# Designing a minibinder for a Hyphomicrobiales DUF4276 family protein

The target is a DUF4276 family protein from Hyphomicrobiales.

Target sequence: MADRDYKRDAVRILFILNAGKSENKSPELSAQFPFVFRGEKRLQAMDFWVRNPDYLALELIDQFRSSGDSAKLDHAKAIYADSEPSLRTIPMLRKHFGAYEPLDTALAILECRALVRPQRVKTAVGSAHYFHLPELAPKFCERIAGEFPLLGWYRQRAALVAEVAGTRSGNELKDKQHARREYHDTRDDHHIPTITDWVKAELEKLGQ

Starting binder: MDEEDKMAVIYAQKLAKRVAKGDKKAEEDLRILIAFMSKEAVEEVLKSTKDPKVRKILENELS

Backbone model:
């Protein structure tokens, strides 16, 4: 993969980490890293929704149906607004051969620039994965998002995805995403099926 | 260069002018921004930069 692609991945991942961060309560690390993002699987699942806006819209429809929260439906409709760049991109088949991209190189770029400090901790049931963020990370994201339309879009989309993810674990998120992929699978196991037309039809029914 | 590179060059040049005037926040942002820029884009900023401090920052990224 060209260096350019990894740098773009790193920028995307930085915005996801920033959107999904919480207060870091570690006595050892919080002075240097006031924020933390928990869970590599959670990071991967949130990145799936950033990269696959049709599946994000489906999740928003699900949450609207479960809660009656009209803001969820409004967000799903906004994904298909004329200003959304993701709807104008090349078909998912050409860009993605798996649901979750390897993040090691993108995270290494961020680590080399001191924008993230990854930590793996053994737990009773396996490993916990933490991504500690310095104060500079959200400040830089905020300053640069105003300068570039694409990065402004990443900030807004990552914030929506973080709200949609809520408090669910990475495993819970990935299980839901996998079930949706299987439901729409046309037996071509090498592709993430594109569901845009199905989602648009559901939105029209709901907007009546 | 694509449109994102062109926009990044313009912003990096603005940061570079602020760094030349002693702006430490602009220096932080410049050091981070160029890490995400293509070498071609960083070279373009270097071509338009006279300040020795800024030139060293850009050259270190290219090395």
């Amino acid at each position: 993969m060209a260096d350019r692609d990894y740098k773009r991945d790193a920028v995307r991942i930085l915005f996801i980490l920033n959107a999904g961060k919480s207060e870091n309560k570690s006595p050892e690390l919080s002075a240097q890293f006031p924020f933390v993002f928990r869970g590599e699987k959670r990071l991967q699942a949130m990145d799936f929704w950033v990269r696959n806006p049709d599946y994000l819209a489906l999740e928003l429809i699900d949450q609207f149906r479960s809660s009656g929260d009209s803001a969820k439906l409004d967000h799903a409709k906004a994904i298909y607004a004329d200003s959304e760049p993701s709807l104008r991109t090349i078909p998912m088949l050409r860009k993605h051969f798996g649901a979750y991209e390897p993040l090691d190189t993108a995270l290494a770029i961020l680590e080399c620039r001191a924008l993230v400090r990854p930590q793996r901790v053994k737990t009773a049931v396996g490993s916990a994965h933490y991504f500690h963020l310095p104060e500079l990370a959200p400040k830089f994201c905020e300053r640069i998002a105003g300068e570039f339309p694409l990065l402004g879009w990443y900030r807004q989309r990552a914030a929506l995805v973080a709200e949609v993810a809520g408090t669910r674990s990475g495993n819970e998120l990935k299980d839901k995403q996998h079930a949706r992929r299987e439901y729409h699978d046309t037996r071509d196991d090498h592709h993430i099926p594109t569901i845009t037309d199905w989602v648009k039809a559901e939105l029209e029914k709901l907007g009546q | 260069m694509d449109e994102e590179d062109k926009m990044a060059v313009i912003y990096a040049q603005k940061l570079a002018k602020r760094v030349a005037k002693g702006d430490k926040k602009a220096e932080e942002d410049l050091r981070i921004l160029i890490a995400f820029m293509s070498k071609e884009a960083v070279e373009e900023v270097l071509k338009s930069t006279k300040d020795p401090k800024v030139r060293k920052i850009l050259e270190n990224e290219l090395s």

All structures and changes in binding described here come from computation, and none has been measured in an experiment.

## Binder helix 2 and its surroundings

The first mutant carries M37E, in the loop after helix 2, where the binder's M37 makes a backbone hydrogen bond to target K7. Predicted affinity decreases sharply, so the starting design remains the parent sequence. The mutant cannot be placed reliably on the target, leaving no contacts to interpret. One possibility is that a charge in place of the nonpolar methionine unsettles the loop.

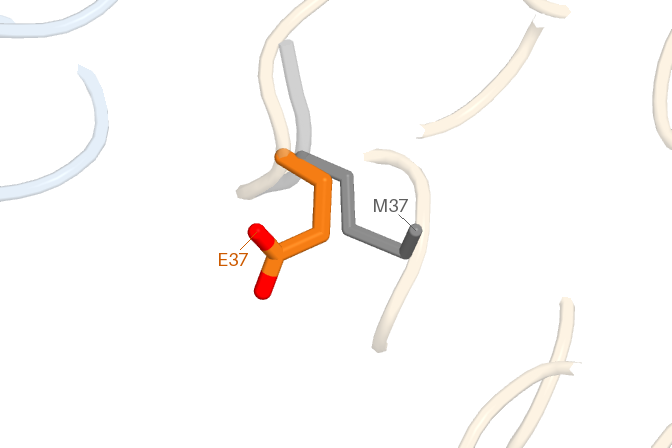
Close-up of M37E, with the old side chain gray and the new one orange; target residues, blue in close-ups, are too distant to appear here. The close-ups each come from a single predicted structure, whose polar contacts are dashed; the text goes by what most predictions agree on, which may be fewer bonds.

P52K replaces a proline in helix 4 that has no consistent contact with the target. The mutant scores about level with the parent sequence, and the swap is not kept. Lysine finds no partner either, which probably explains why so different a side chain matters so little.

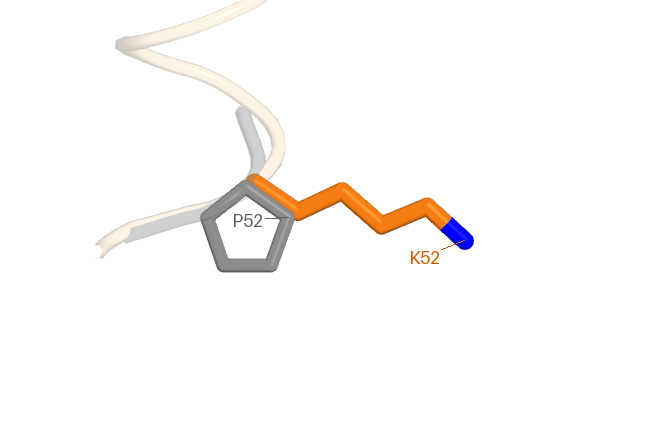
The P52K swap, with no target residue near enough to draw.

In helix 2, K25N changes a lysine that also lacks a steady target partner. This mutant scores above the parent sequence and takes its place. N25 rests against target R143, and elsewhere binder E4 and F36 gain packing against target R8 and I109, respectively. A neutral amide is plausibly an easier neighbour for arginine than a positively charged lysine is.

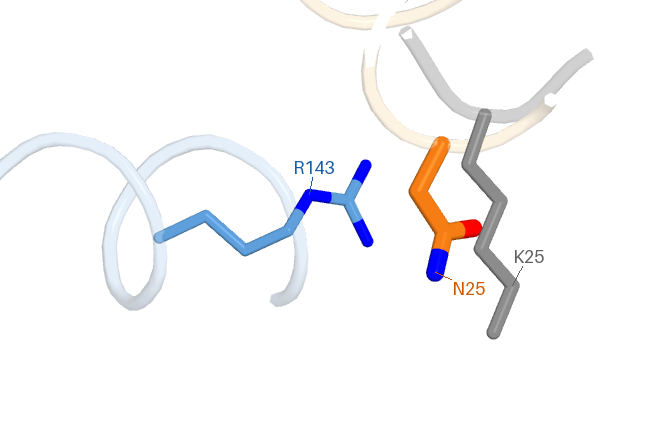
The K25N swap beside target R143.

I32E alters the middle of helix 2, where isoleucine nestles against target L115, L136 and F140. The result falls far below the parent sequence and is discarded. No dependable bound structure emerges. The likely cause is that glutamate would have to shed its water to occupy a hydrophobic patch that offers little in return.

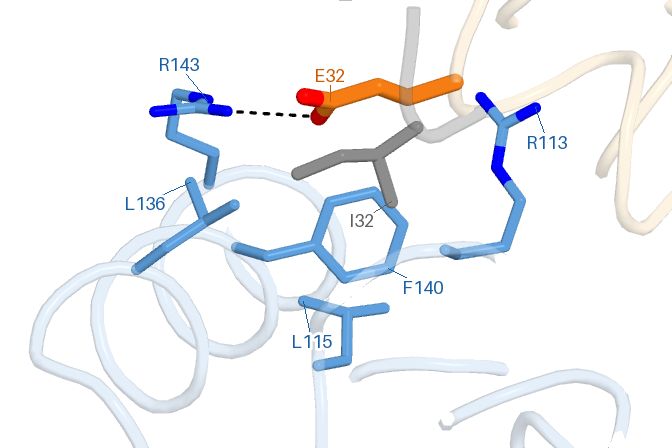
The I32E swap with target R113, L115, L136, F140 and R143.

Over in helix 1, A20K replaces an alanine that makes no lasting target contact. Predicted affinity is essentially unchanged, and alanine stays. The lysine also fails to engage the target, suggesting that this position lies outside the binding surface.

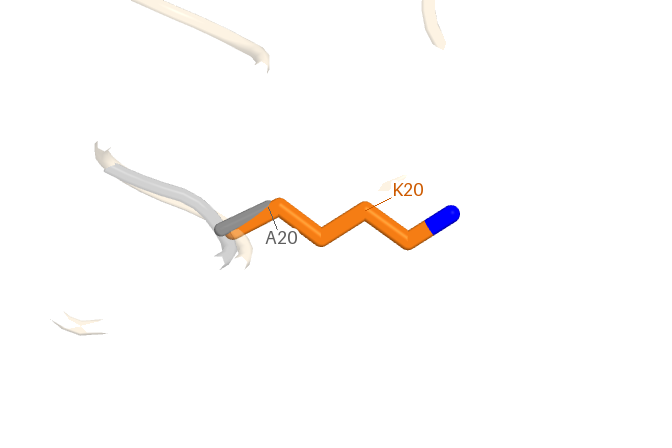
The A20K swap, with no target residue within drawing range.

D29F changes a helix 2 aspartate that lies against target F140 and R143 and forms a salt bridge with the latter. Predicted affinity decreases steeply, and the swap is dropped. Phenylalanine still touches both residues but cannot form the bridge. Target R143 also loses its contact with binder N25 and its salt bridge with E28, and ends up near the binder's like-charged R18. Added hydrophobic surface apparently cannot replace the aspartate's particular fit in this polar network.

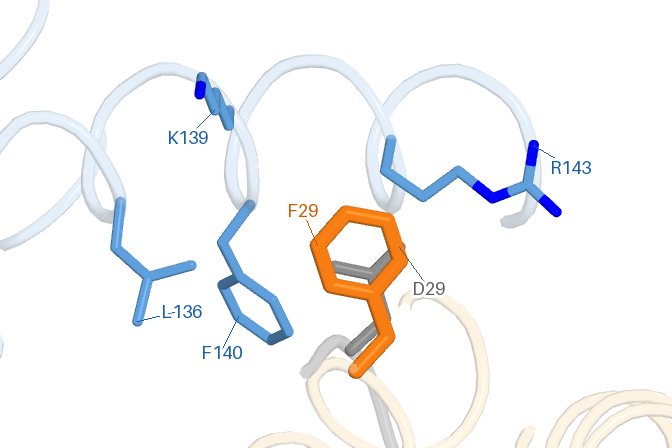
The D29F swap with target L136, K139, F140 and R143.

## The binder's N-terminal end and the target's arginines

A8P puts proline into helix 1, where alanine only grazes target F148. The mutant scores much like the parent sequence, which is retained. P8 sits more fully against F148, while target R8 loses its salt bridge with binder D2 and its packing with E4. The gain and the losses may roughly cancel.

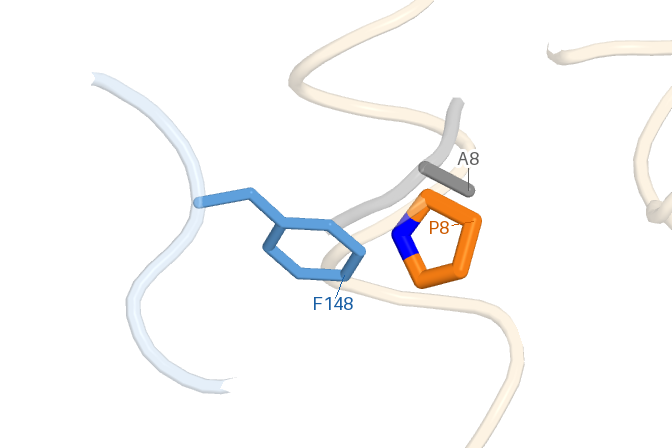
The A8P swap next to target F148.

In the binder's opening loop, D2S replaces an aspartate that forms salt bridges with target R4 and R8. It scores below the parent sequence and is set aside. Serine merely brushes R4, and farther away the packing of binder N25 against target R143 and of binder D29 against target F140 disappears. Losing a negative charge beside two arginines is the simplest explanation.

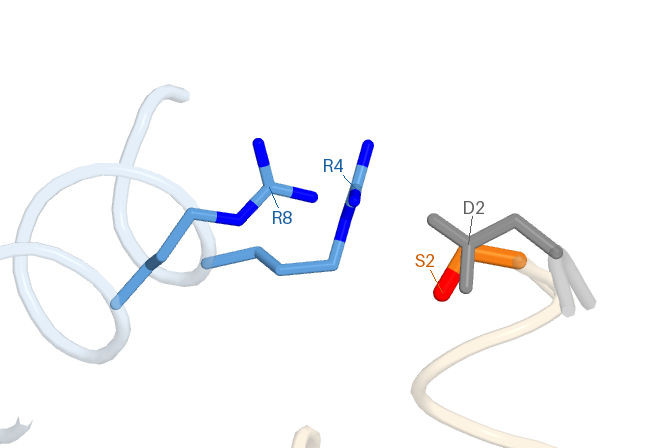
The D2S swap with target R4 and R8.

D29E lengthens the helix 2 side chain that touches target F140 and pairs with target R143. The decrease in predicted affinity is large, so aspartate stays. With no trustworthy model of this complex, contacts cannot supply a reason. Since glutamate keeps the charge and still fares badly, as phenylalanine does, the position seems to need a carboxylate at aspartate's shorter reach.

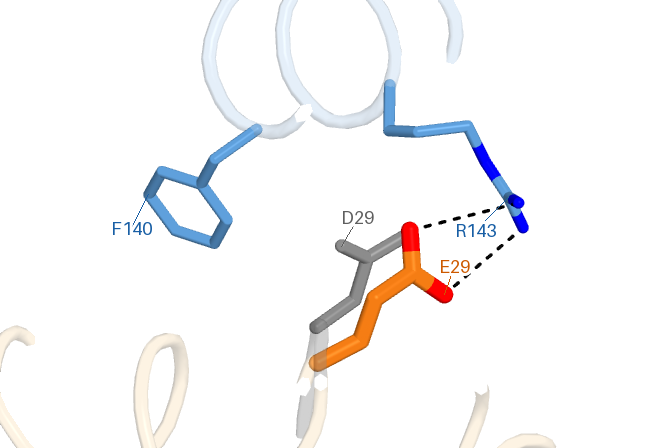
The D29E swap with target F140 and R143.

D2N exchanges the aspartate that pairs with target R4 and R8 for an amide of similar size. Predicted affinity decreases, and the parent sequence stands. Like serine, asparagine makes only a glancing contact with R4 and neither salt bridge, although binder L33 gains a contact with target F148. Together, the two swaps suggest that D2 contributes through charge more than shape.

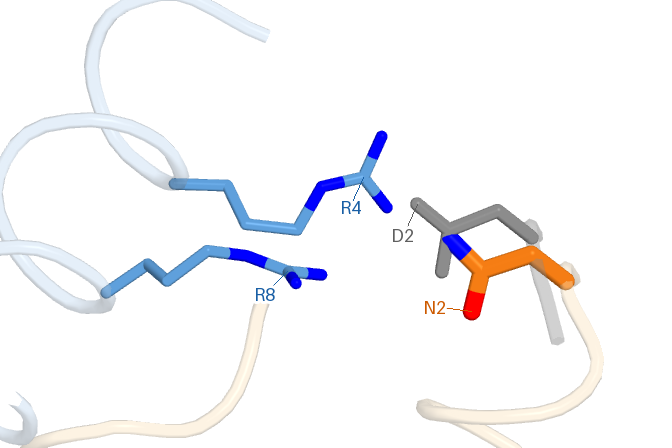
The D2N swap with target R4 and R8.

## Binder helices 2 and 4

Near the end of helix 2, A35P replaces an alanine that leans on target R113. This mutant scores far below the parent sequence and goes no further. Its position on the target is too uncertain to describe. Proline lacks the backbone NH needed for helical hydrogen bonding, so here it may distort the turn that presents binder I32 and F36.

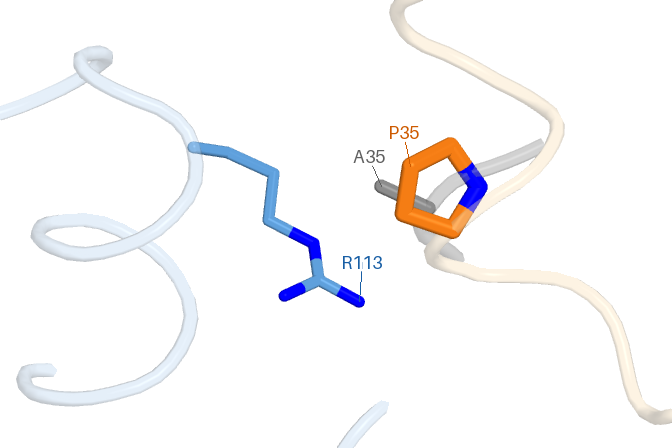
The A35P swap beside target R113.

E59K reverses the charge of a helix 4 residue with no regular target partner. Predicted affinity holds steady, and the swap is not carried forward. K59 likewise makes no stable contact, so the sign of the charge here probably matters little to the interface.

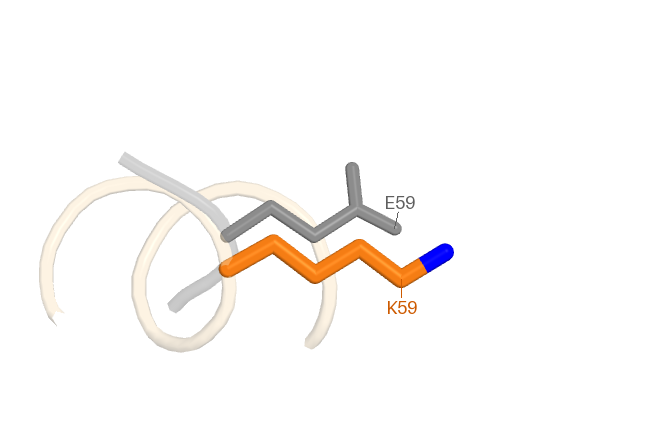
The E59K swap, with no target residue close enough to show.

## Around target F148, R143 and R113

A8M places a long, flexible side chain in helix 1, where alanine lightly touches target F148. Predicted affinity increases greatly, and this mutant, which also carries K25N, becomes the parent sequence. M8 itself only skims target L150. However, binder E4 now packs against L150, and binder Y11 meets target P149 and hydrogen-bonds to the L150 backbone, while binder F36 loses contact with target I109 and L115. The benefit therefore looks indirect, perhaps arising as helix 1 settles differently against the target.

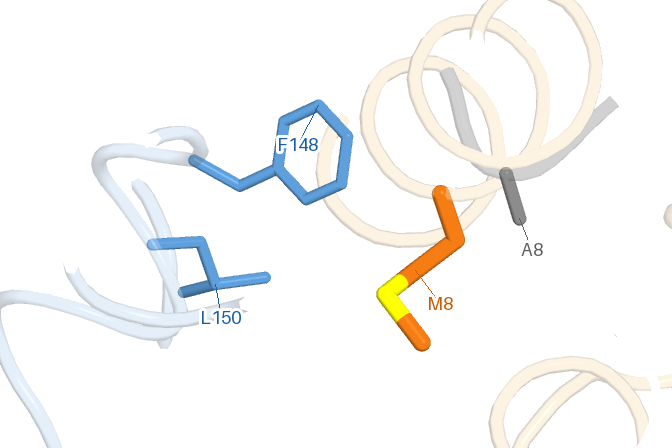
The A8M swap with target F148 and L150.

N25E introduces a negative charge where the binder's asparagine rests against target R143. The mutant scores below the parent sequence, so N25 is kept. E25 preserves the packing and adds a salt bridge to R143, and binder M7 and Y11 gain contacts with target F148 and E147, respectively. Yet Y11 loses its packing against target P149 and L150, along with the backbone hydrogen bond. A favorable local charge pair may thus come at a greater cost across the interface.

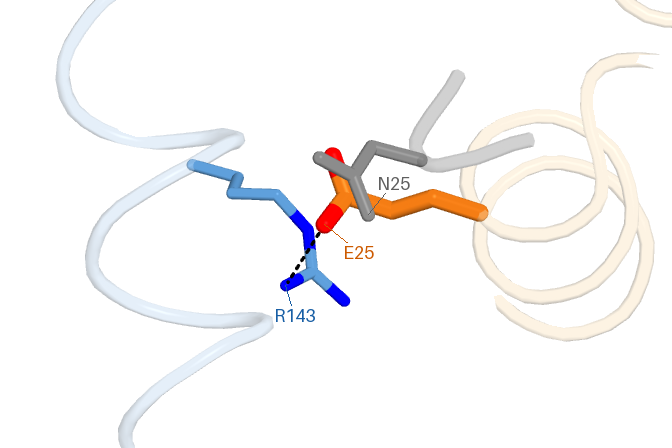
The N25E swap beside target R143.

A35L enlarges the helix 2 alanine that contacts target R113. There is no appreciable change in predicted affinity, and the parent sequence remains. Leucine lies against the same arginine without adding partners. Its tolerance suggests that proline's problem at this position is backbone geometry rather than bulk.

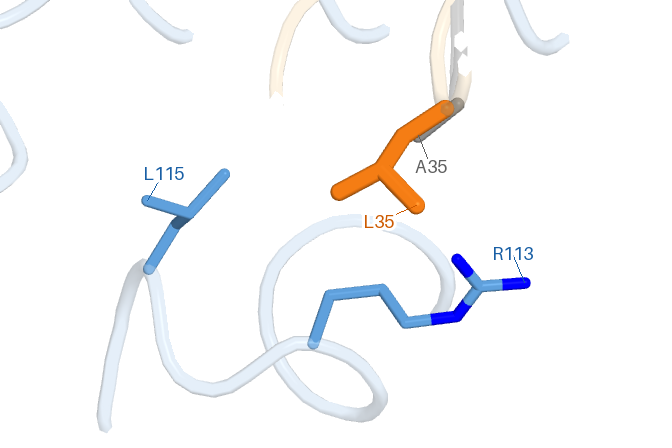
The A35L swap with target R113 and L115.

## The interface as a whole

The best design is K25N+A8M, which scores far above the starting binder and has a confidently predicted interface.

Final binder: MDEEDKMMVIYAQKLAKRVAKGDKNAEEDLRILIAFMSKEAVEEVLKSTKDPKVRKILENELS

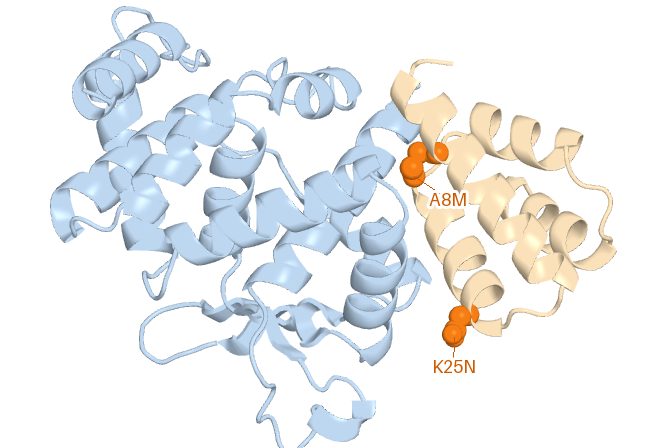
The final complex, with the target pale blue, the binder pale orange and the side chains changed by K25N+A8M as orange spheres.

The predictions favor a hydrophobic face on binder helix 2, with I32 against target L115, L136 and F140. Binder L33 and F36 extend that face in the model, though neither is varied here. Beside target R143, the preferred residues are aspartate at binder position 29 and neutral asparagine at 25. On helix 1, methionine at 8 is favored, apparently because it helps Y11 engage target P149 and L150. Position 2 does best with a negative charge near target R4 and R8, while position 35 accepts alanine or leucine.

The computed results argue against glutamate at binder positions 25, 29, 32 and 37, phenylalanine at 29, proline at 35, and neutral replacements for D2. Lysine at 20, 52 or 59, where the binder has no steady hold on the target, brings no predicted benefit.